Changing a minibinder against a DUF5675 family protein

The target is a DUF5675 family protein from Gammaproteobacteria.

Target sequence: MLLTLERSYLPHCVIGELHIPGHNTYMTIERPWRNNEQNISCVPEGVYDCQPFSGSRFKNVWQLMNVPDRSYILIHAGNWSKDVQGCIAVGKSLSSTDYMVLNSGDAIDELRAFLPEKFQIQIKTKRPVWEF

Starting binder: KIRLDAPQLFRFLRRFSRKNGVKFAGYDFAAAAADDDDAEEVASNPAILQTMDATAEQLANNPALMQRFRRFLRSQ

All structures here are models, and every statement about binding is a prediction drawn from them, not a measurement.

Round 1 tried Asp5→Ile/Leu73→Lys/Ser75→Leu in the binder. Asp5 had hydrogen-bonded to the target's Ser8, Leu73 lay against its Pro11 and Phe132, and Ser75 grazed its His12. Predicted affinity fell sharply, and the starting design stayed. No reliable complex emerged; losing a hydrogen bond and putting a charge against nonpolar rings could both have hurt.

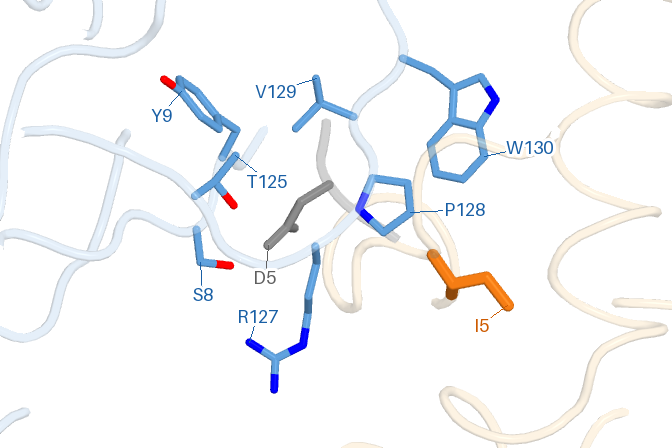
Asp5→Ile near the target's Ser8 and Tyr9, with the old side chain gray, the new one orange and target residues blue. Here and below, any dashes link polar atoms that lie close in one sampled model; some don't hold up in repeat predictions, and the text doesn't count them.

Round 2 made Lys19→Glu/Ala47→Glu/Asp53→Asn. Of the old residues only Asp53, in helix 3, steadily touched the target, hydrogen-bonding to Trp130. The variant was predicted to bind far better and became the current lead with all three changes. Asn53 kept that bond, added one to the backbone of the target's Tyr9 and touched its Leu10, while Glu47 brushed its Trp33 and Glu19 stayed clear. The binder shifted: Pro46 took over from Arg3 against the target's Tyr9 and Trp33, and Leu49 also reached Tyr9. An amide can donate hydrogen bonds where a carboxylate cannot, which may explain the gain, though Asn53 was not tested alone.

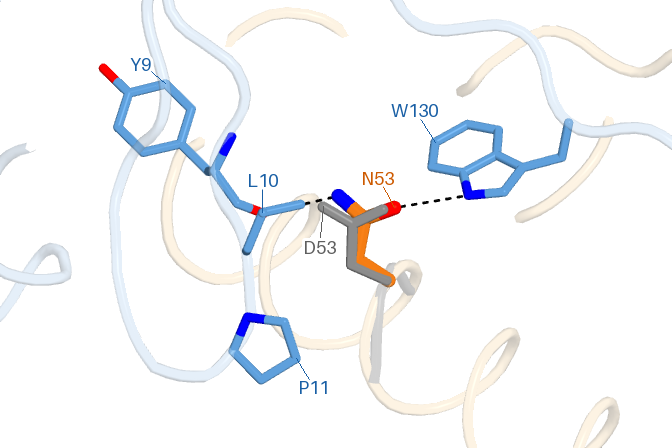
Asp53→Asn among the target's Tyr9, Leu10 and Trp130.

Round 3 brought Pro46→Ala/Gln50→Pro/Asn53→Asp. Pro46 and Gln50 had rested on the target's Tyr9 and Trp33, with Gln50 bonding to the Trp33 backbone, and Asn53 bridged Tyr9 and Trp130. Predicted affinity was much lower. The binder moved, Ala46 and Pro50 made no lasting contact, and Asp53 kept only the bond to Trp130. Helix 3 had apparently lost its grip, perhaps partly because proline distorts a helix from within.

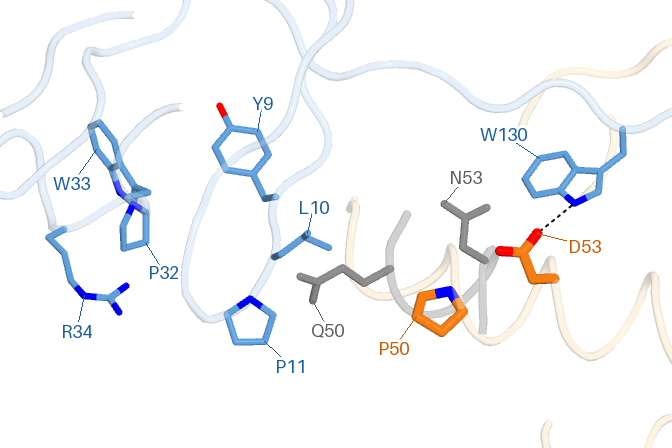
Asn53→Asp/Gln50→Pro beside the target's Tyr9, Trp33 and Trp130.

In round 4 the changes were Ile2→Met/Leu49→Tyr/Gln50→Met. Ile2 had paired backbone to backbone with the target's Phe132, Leu49 touched its Tyr9 and Pro128, and Gln50 held its Tyr9 and Trp33. This design was predicted to bind much worse and had no dependable placement. Methionine lacks glutamine's hydrogen-bonding amide, and tyrosine may have been too bulky at 49.

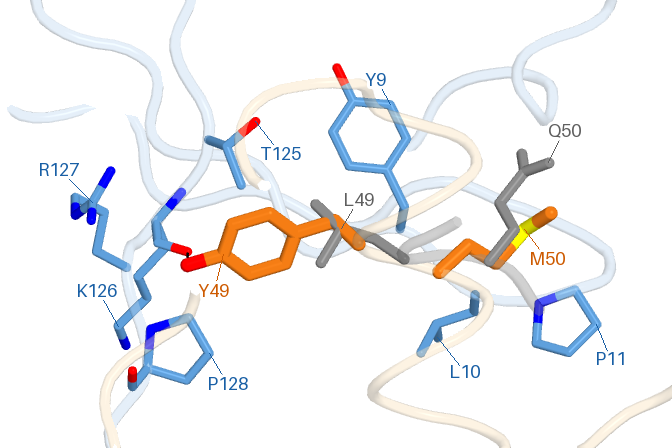
Leu49→Tyr/Gln50→Met near the target's Tyr9 and Pro128.

Round 5 combined Arg3→Phe/Ala6→Gln/Gln50→Met. Arg3 had lain along the target's Val129 and formed a salt bridge with its Glu131, Ala6 sat against its Trp130, and Gln50 bonded to its Trp33. Predicted affinity dropped steeply. With no trustworthy model, I can only infer that removing the salt bridge and the amide, or crowding the tryptophan, was costly.

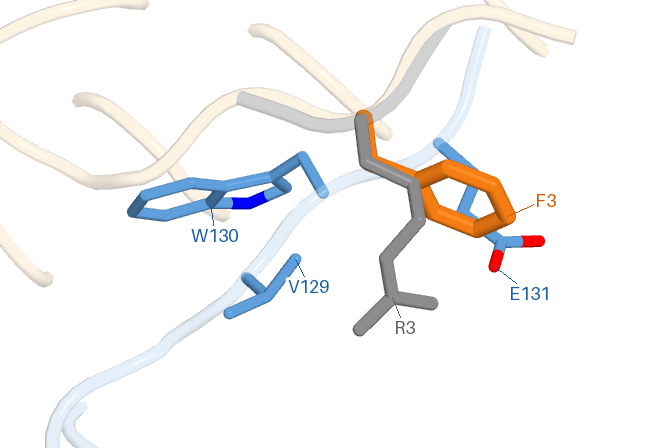
Arg3→Phe beside the target's Val129 and Glu131.

Round 6 tested Arg3→Tyr/Asn53→Leu/Arg70→Leu, replacing the binder's partners for the target's Glu131, its Tyr9 and Trp130, and its Phe132, respectively. The result was a far lower predicted affinity and no settled binding mode. Leucine is about the size of asparagine but cannot hydrogen-bond through its side chain, so shape alone may not suffice at 53.

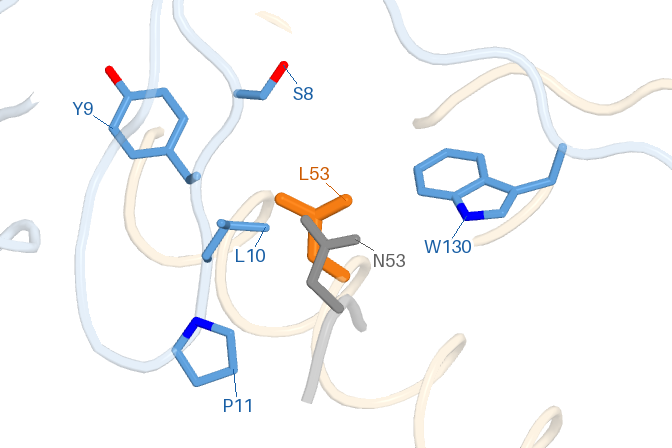
Asn53→Leu near the target's Tyr9 and Trp130.

Round 7 introduced Ile2→Asp/Arg3→Gly/Ala6→Met. The old residues had followed the target's terminal strand, meeting Phe132, Glu131 and Trp130 in turn. Predicted affinity fell a long way, and the binder could not be placed with confidence. Aspartate and glycine are poor strand formers, and probably weakened the pairing as well as removing the salt bridge.

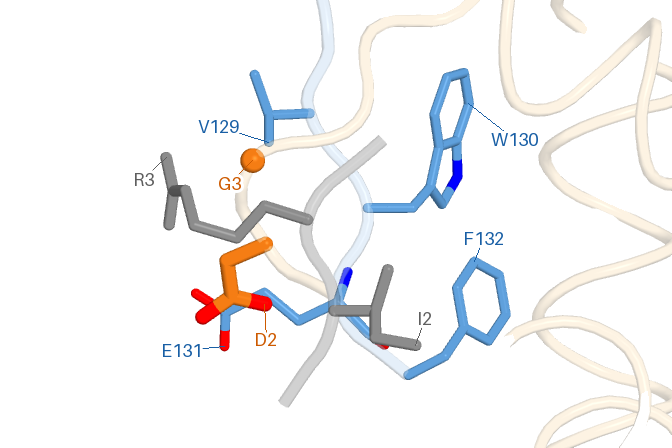
Ile2→Asp/Arg3→Gly along the target's Val129 to Phe132.

Round 8 made Ala31→Asp/Asn45→Arg/Gln58→Glu, at two loop positions and one in helix 3, none in steady contact with the target. Predicted affinity rose, and all three changes passed into the current lead. The new residues made no steady contact either, so the interface does not explain the gain. An effect on the binder's fold or charge distribution is possible.

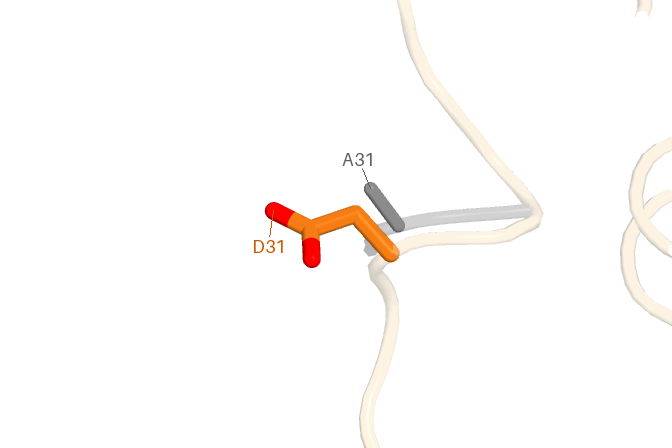
Ala31→Asp, with no target residue close enough to draw.

Round 9 tried Leu49→Val/Met52→Ile/Phe69→Trp, where the old side chains touched the target's Tyr9, Trp130 and Phe132, respectively. The variant was predicted to bind far worse, with no convincing complex. All three stayed hydrophobic, which suggests that shape matters: valine and isoleucine branch near the backbone and suit helices less well, and tryptophan needs more room.

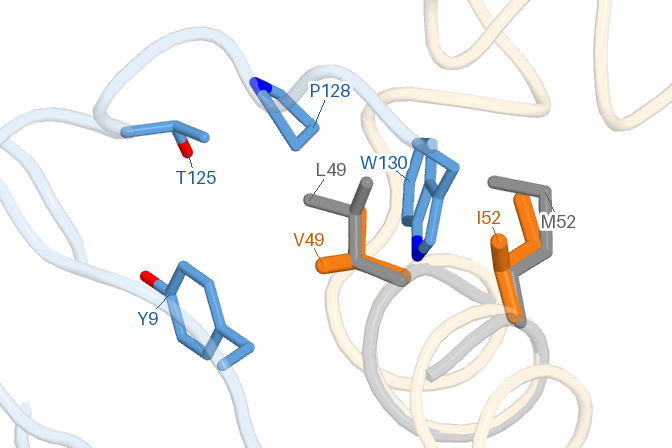
Leu49→Val/Met52→Ile near the target's Tyr9 and Trp130.

Round 10 changed a stretch of helix 3 with Ile48→Leu/Leu49→Arg/Gln50→Arg. Ile48 had no regular partner, Leu49 met the target's Tyr9, and Gln50 its Tyr9 and Trp33. Predicted affinity was far lower. Arg49 touched the target's Pro128 instead, Arg50 engaged nothing steadily, and binder Pro46 lost Trp33. New salt bridges, from binder Lys1 and Glu40 to target Glu131 and Arg127, apparently could not make up for the lost aromatic contacts.

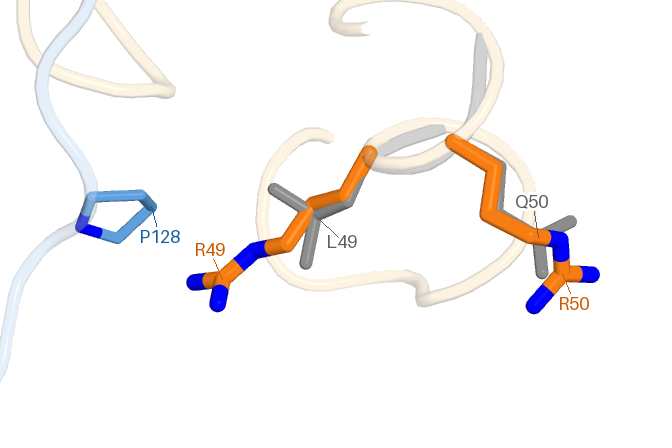
Gln50→Arg/Leu49→Arg with the target's Pro128.

For round 11 the changes were Leu49→Thr/Met52→Leu/Glu57→Lys. Leu49 had leaned on the target's Tyr9 and Met52 on its Trp130, while Glu57 skimmed its Pro11. Predicted affinity fell heavily. Leu52 still reached Trp130, but Thr49 only grazed the target and Lys57 lost touch. Binder Pro46 and Gln50 left Tyr9 and Arg3 returned to it, as in the starting design, so the arrangement gained in round 2 seems to have come undone.

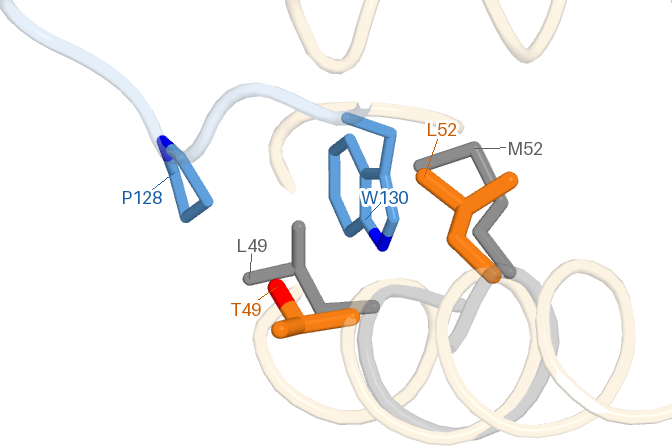
Leu49→Thr/Met52→Leu by the target's Pro128 and Trp130.

Round 12 tested Pro46→Phe/Asn53→Tyr/Arg70→Ile. Pro46 had covered the target's Tyr9 and Trp33, Asn53 bonded to its Tyr9 and Trp130, and Arg70 flanked its Phe132. The design was predicted to bind much worse. Ile70 kept Phe132, and the new rings spread further, Phe46 to the target's Glu45 and Tyr53 to its Leu10 and Pro128. However, the hydrogen bonds from binder positions 50 and 53 disappeared, and extra surface was probably a poor exchange for them.

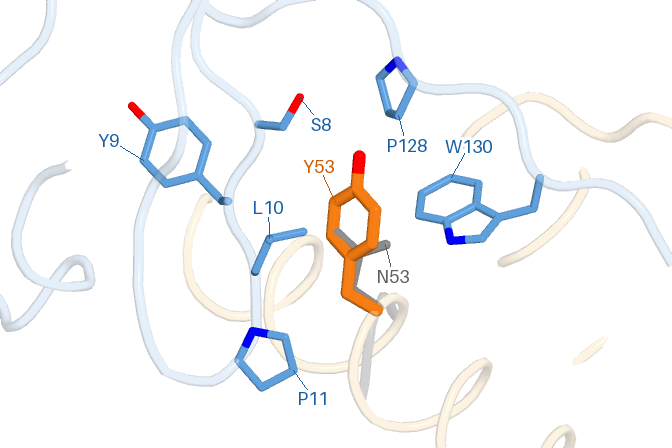
Asn53→Tyr among the target's Tyr9, Pro128 and Trp130.

Round 13 made Ala25→Gly/Asp31→Asn/Glu57→Met. The first two sat in a loop without steady target contact, and Glu57 just reached the target's Pro11. Predicted affinity was essentially unchanged, and the current lead stayed. Met57 lay more fully against Pro11, to no evident benefit. Unless the changes offset one another, the charges at 31 and 57 matter little.

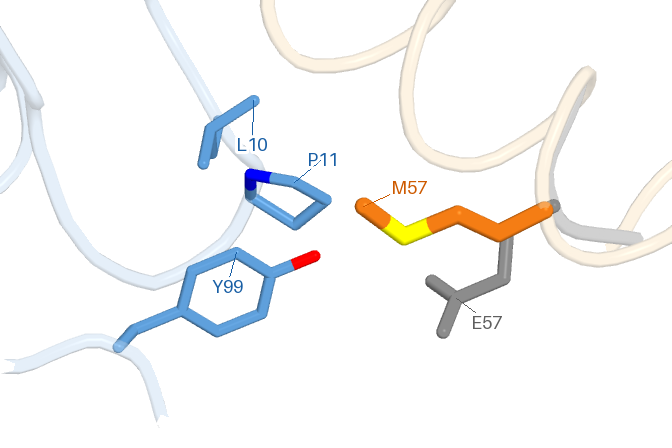
Glu57→Met near the target's Leu10, Pro11 and Tyr99.

Round 14 brought Ile2→His/Leu4→Lys/Gln50→Leu. Ile2 and Leu4 had made backbone bonds to the target's Phe132 and Trp130, Leu4 also touching Phe132, and Gln50 bonded to its Trp33. Predicted affinity came out much lower, without a reliable docked structure. Lysine may sit badly against the phenyl ring, and leucine cannot replace the hydrogen bond at 50.

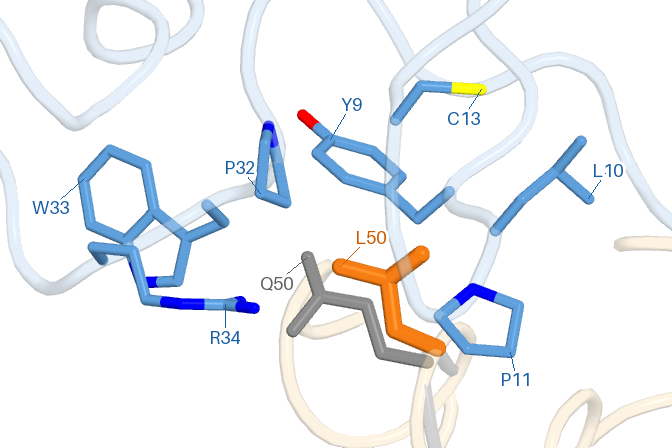
Gln50→Leu near the target's Tyr9 and Trp33.

In round 15, Ile2→Leu/Leu4→Pro/Leu73→Val altered the same two strand residues and a helix 4 leucine, all touching the target's Phe132. This variant was predicted to bind far worse, and its position was left unresolved. Proline has no backbone NH to offer a neighboring strand, making it a likely culprit, though the shorter valine may have contributed.

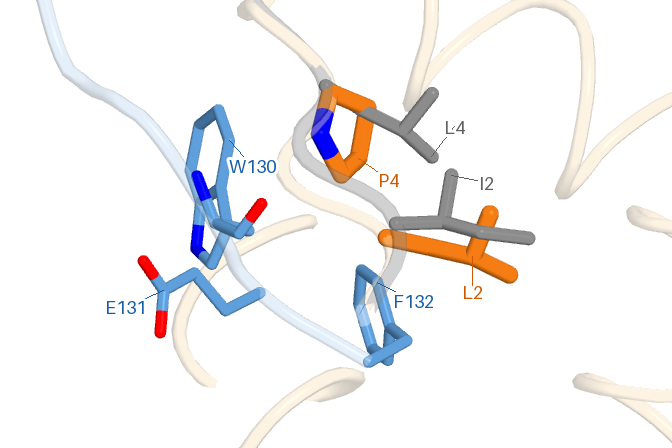
Leu4→Pro/Ile2→Leu along the target's Trp130, Glu131 and Phe132.

Round 16 tried Arg3→Lys/Pro46→Tyr/Arg70→His. Arg3 had paired with the target's Glu131, Pro46 lay on its Tyr9 and Trp33, and Arg70 on its Phe132. Predicted affinity fell. Tyr46 and His70 kept those neighbors, and Tyr46 added a bond to the backbone of the target's Glu45. Lys3 still touched Val129 and Glu131 but formed no salt bridge, hinting that arginine's reach matters as well as its charge.

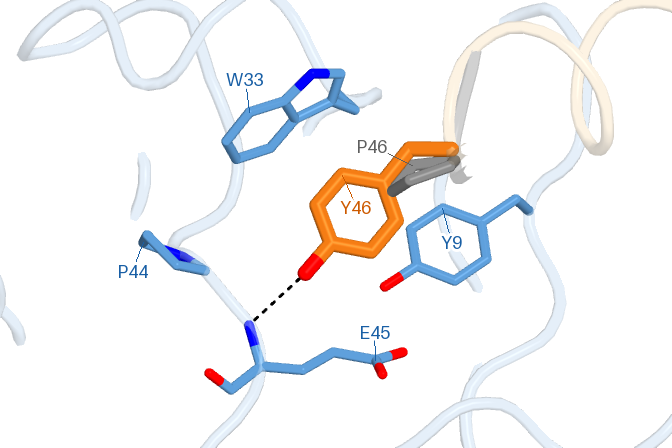
Pro46→Tyr by the target's Tyr9, Trp33 and Glu45.

Round 17 combined Glu57→Ala/Phe69→Asn/Leu73→Phe. Glu57 had brushed the target's Pro11, while Phe69 and Leu73 nestled against its Phe132. Predicted affinity was sharply lower, and no credible complex formed. Since position 57 had seemed to tolerate methionine, I suspect the disturbed hydrophobic cradle around Phe132.

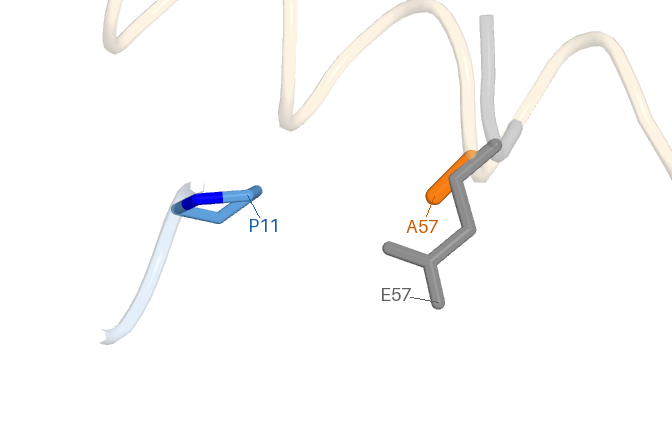
Glu57→Ala beside the target's Pro11.

Round 18 made Arg3→Tyr/Leu4→Phe/Met52→Leu. Arg3 had supplied the salt bridge to the target's Glu131, Leu4 met its Trp130 and Phe132, and Met52 its Trp130. Predicted affinity fell markedly. The new residues kept the same neighbors, but the salt bridge was gone, and binder Leu59 replaced Arg70 against Phe132. The lost charge pair and altered packing are both plausible causes.

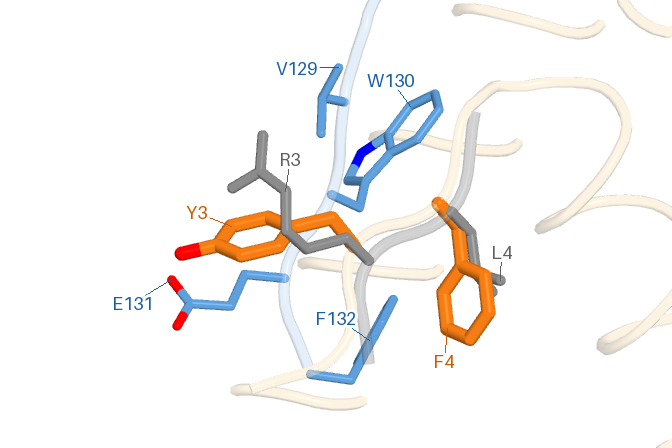
Leu4→Phe/Arg3→Tyr along the target's Val129 to Phe132.

Round 19 tested Pro7→Ala/Gln8→Glu/Glu47→Ser. Pro7 and Gln8, in helix 1, had no steady target contact, and Glu47 lightly touched the target's Trp33. The variant was predicted to bind worse. Ser47 touched Trp33 just as lightly and the other two stayed clear, so the contacts offer no explanation.

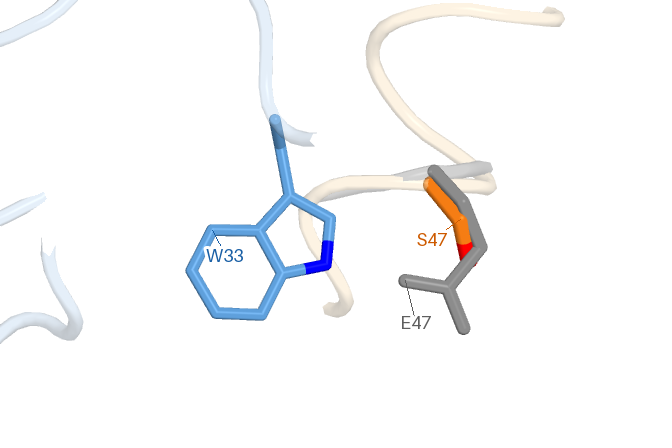
Glu47→Ser beside the target's Trp33.

The best design came from round 8, carrying Lys19→Glu/Ala31→Asp/Asn45→Arg/Ala47→Glu/Asp53→Asn/Gln58→Glu. It was predicted to bind far better than the start, with a confidently modeled interface.

Final binder: KIRLDAPQLFRFLRRFSRENGVKFAGYDFADAAADDDDAEEVASRPEILQTMNATAEELANNPALMQRFRRFLRSQ

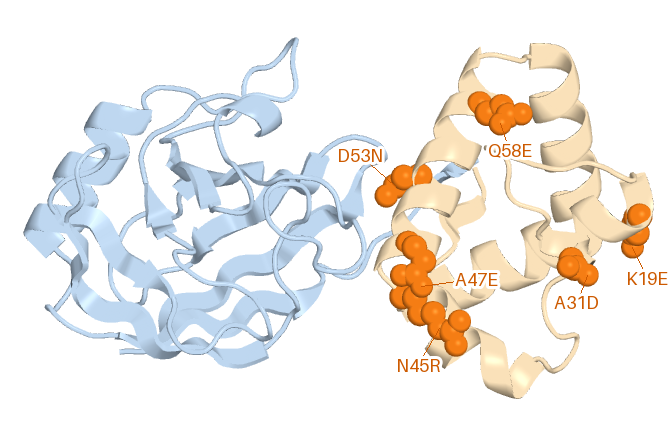
The final complex, with the target pale blue, the binder pale orange and side chains that differ from the start as orange spheres.

The predictions favored a binder that paired a short strand with the target's Trp130 to Phe132, using strand-friendly Ile2 and Leu4, with Arg3 between them reaching the target's Glu131. They favored close-fitting, mostly nonpolar surroundings for the target's rings: binder Ala6, Leu9 and Met52 at Trp130, and binder Leu4, Leu9, Met66, Phe69, Arg70 and Leu73 at Phe132. On helix 3, they favored compact Pro46 against the target's Tyr9 and Trp33, Leu49 against Tyr9, and amides at 50 and 53, with Gln50 bonding to the Trp33 backbone and Asn53 to the Tyr9 backbone and Trp130.

Because changes always came in threes, these preferences are inferences. The models argued against replacing those amides, losing the arginine, putting proline or glycine in the strand, and adding charge or bulk to the fitted hydrophobic positions. More contact was not reliably better, and residues outside the interface could shift predicted affinity in either direction.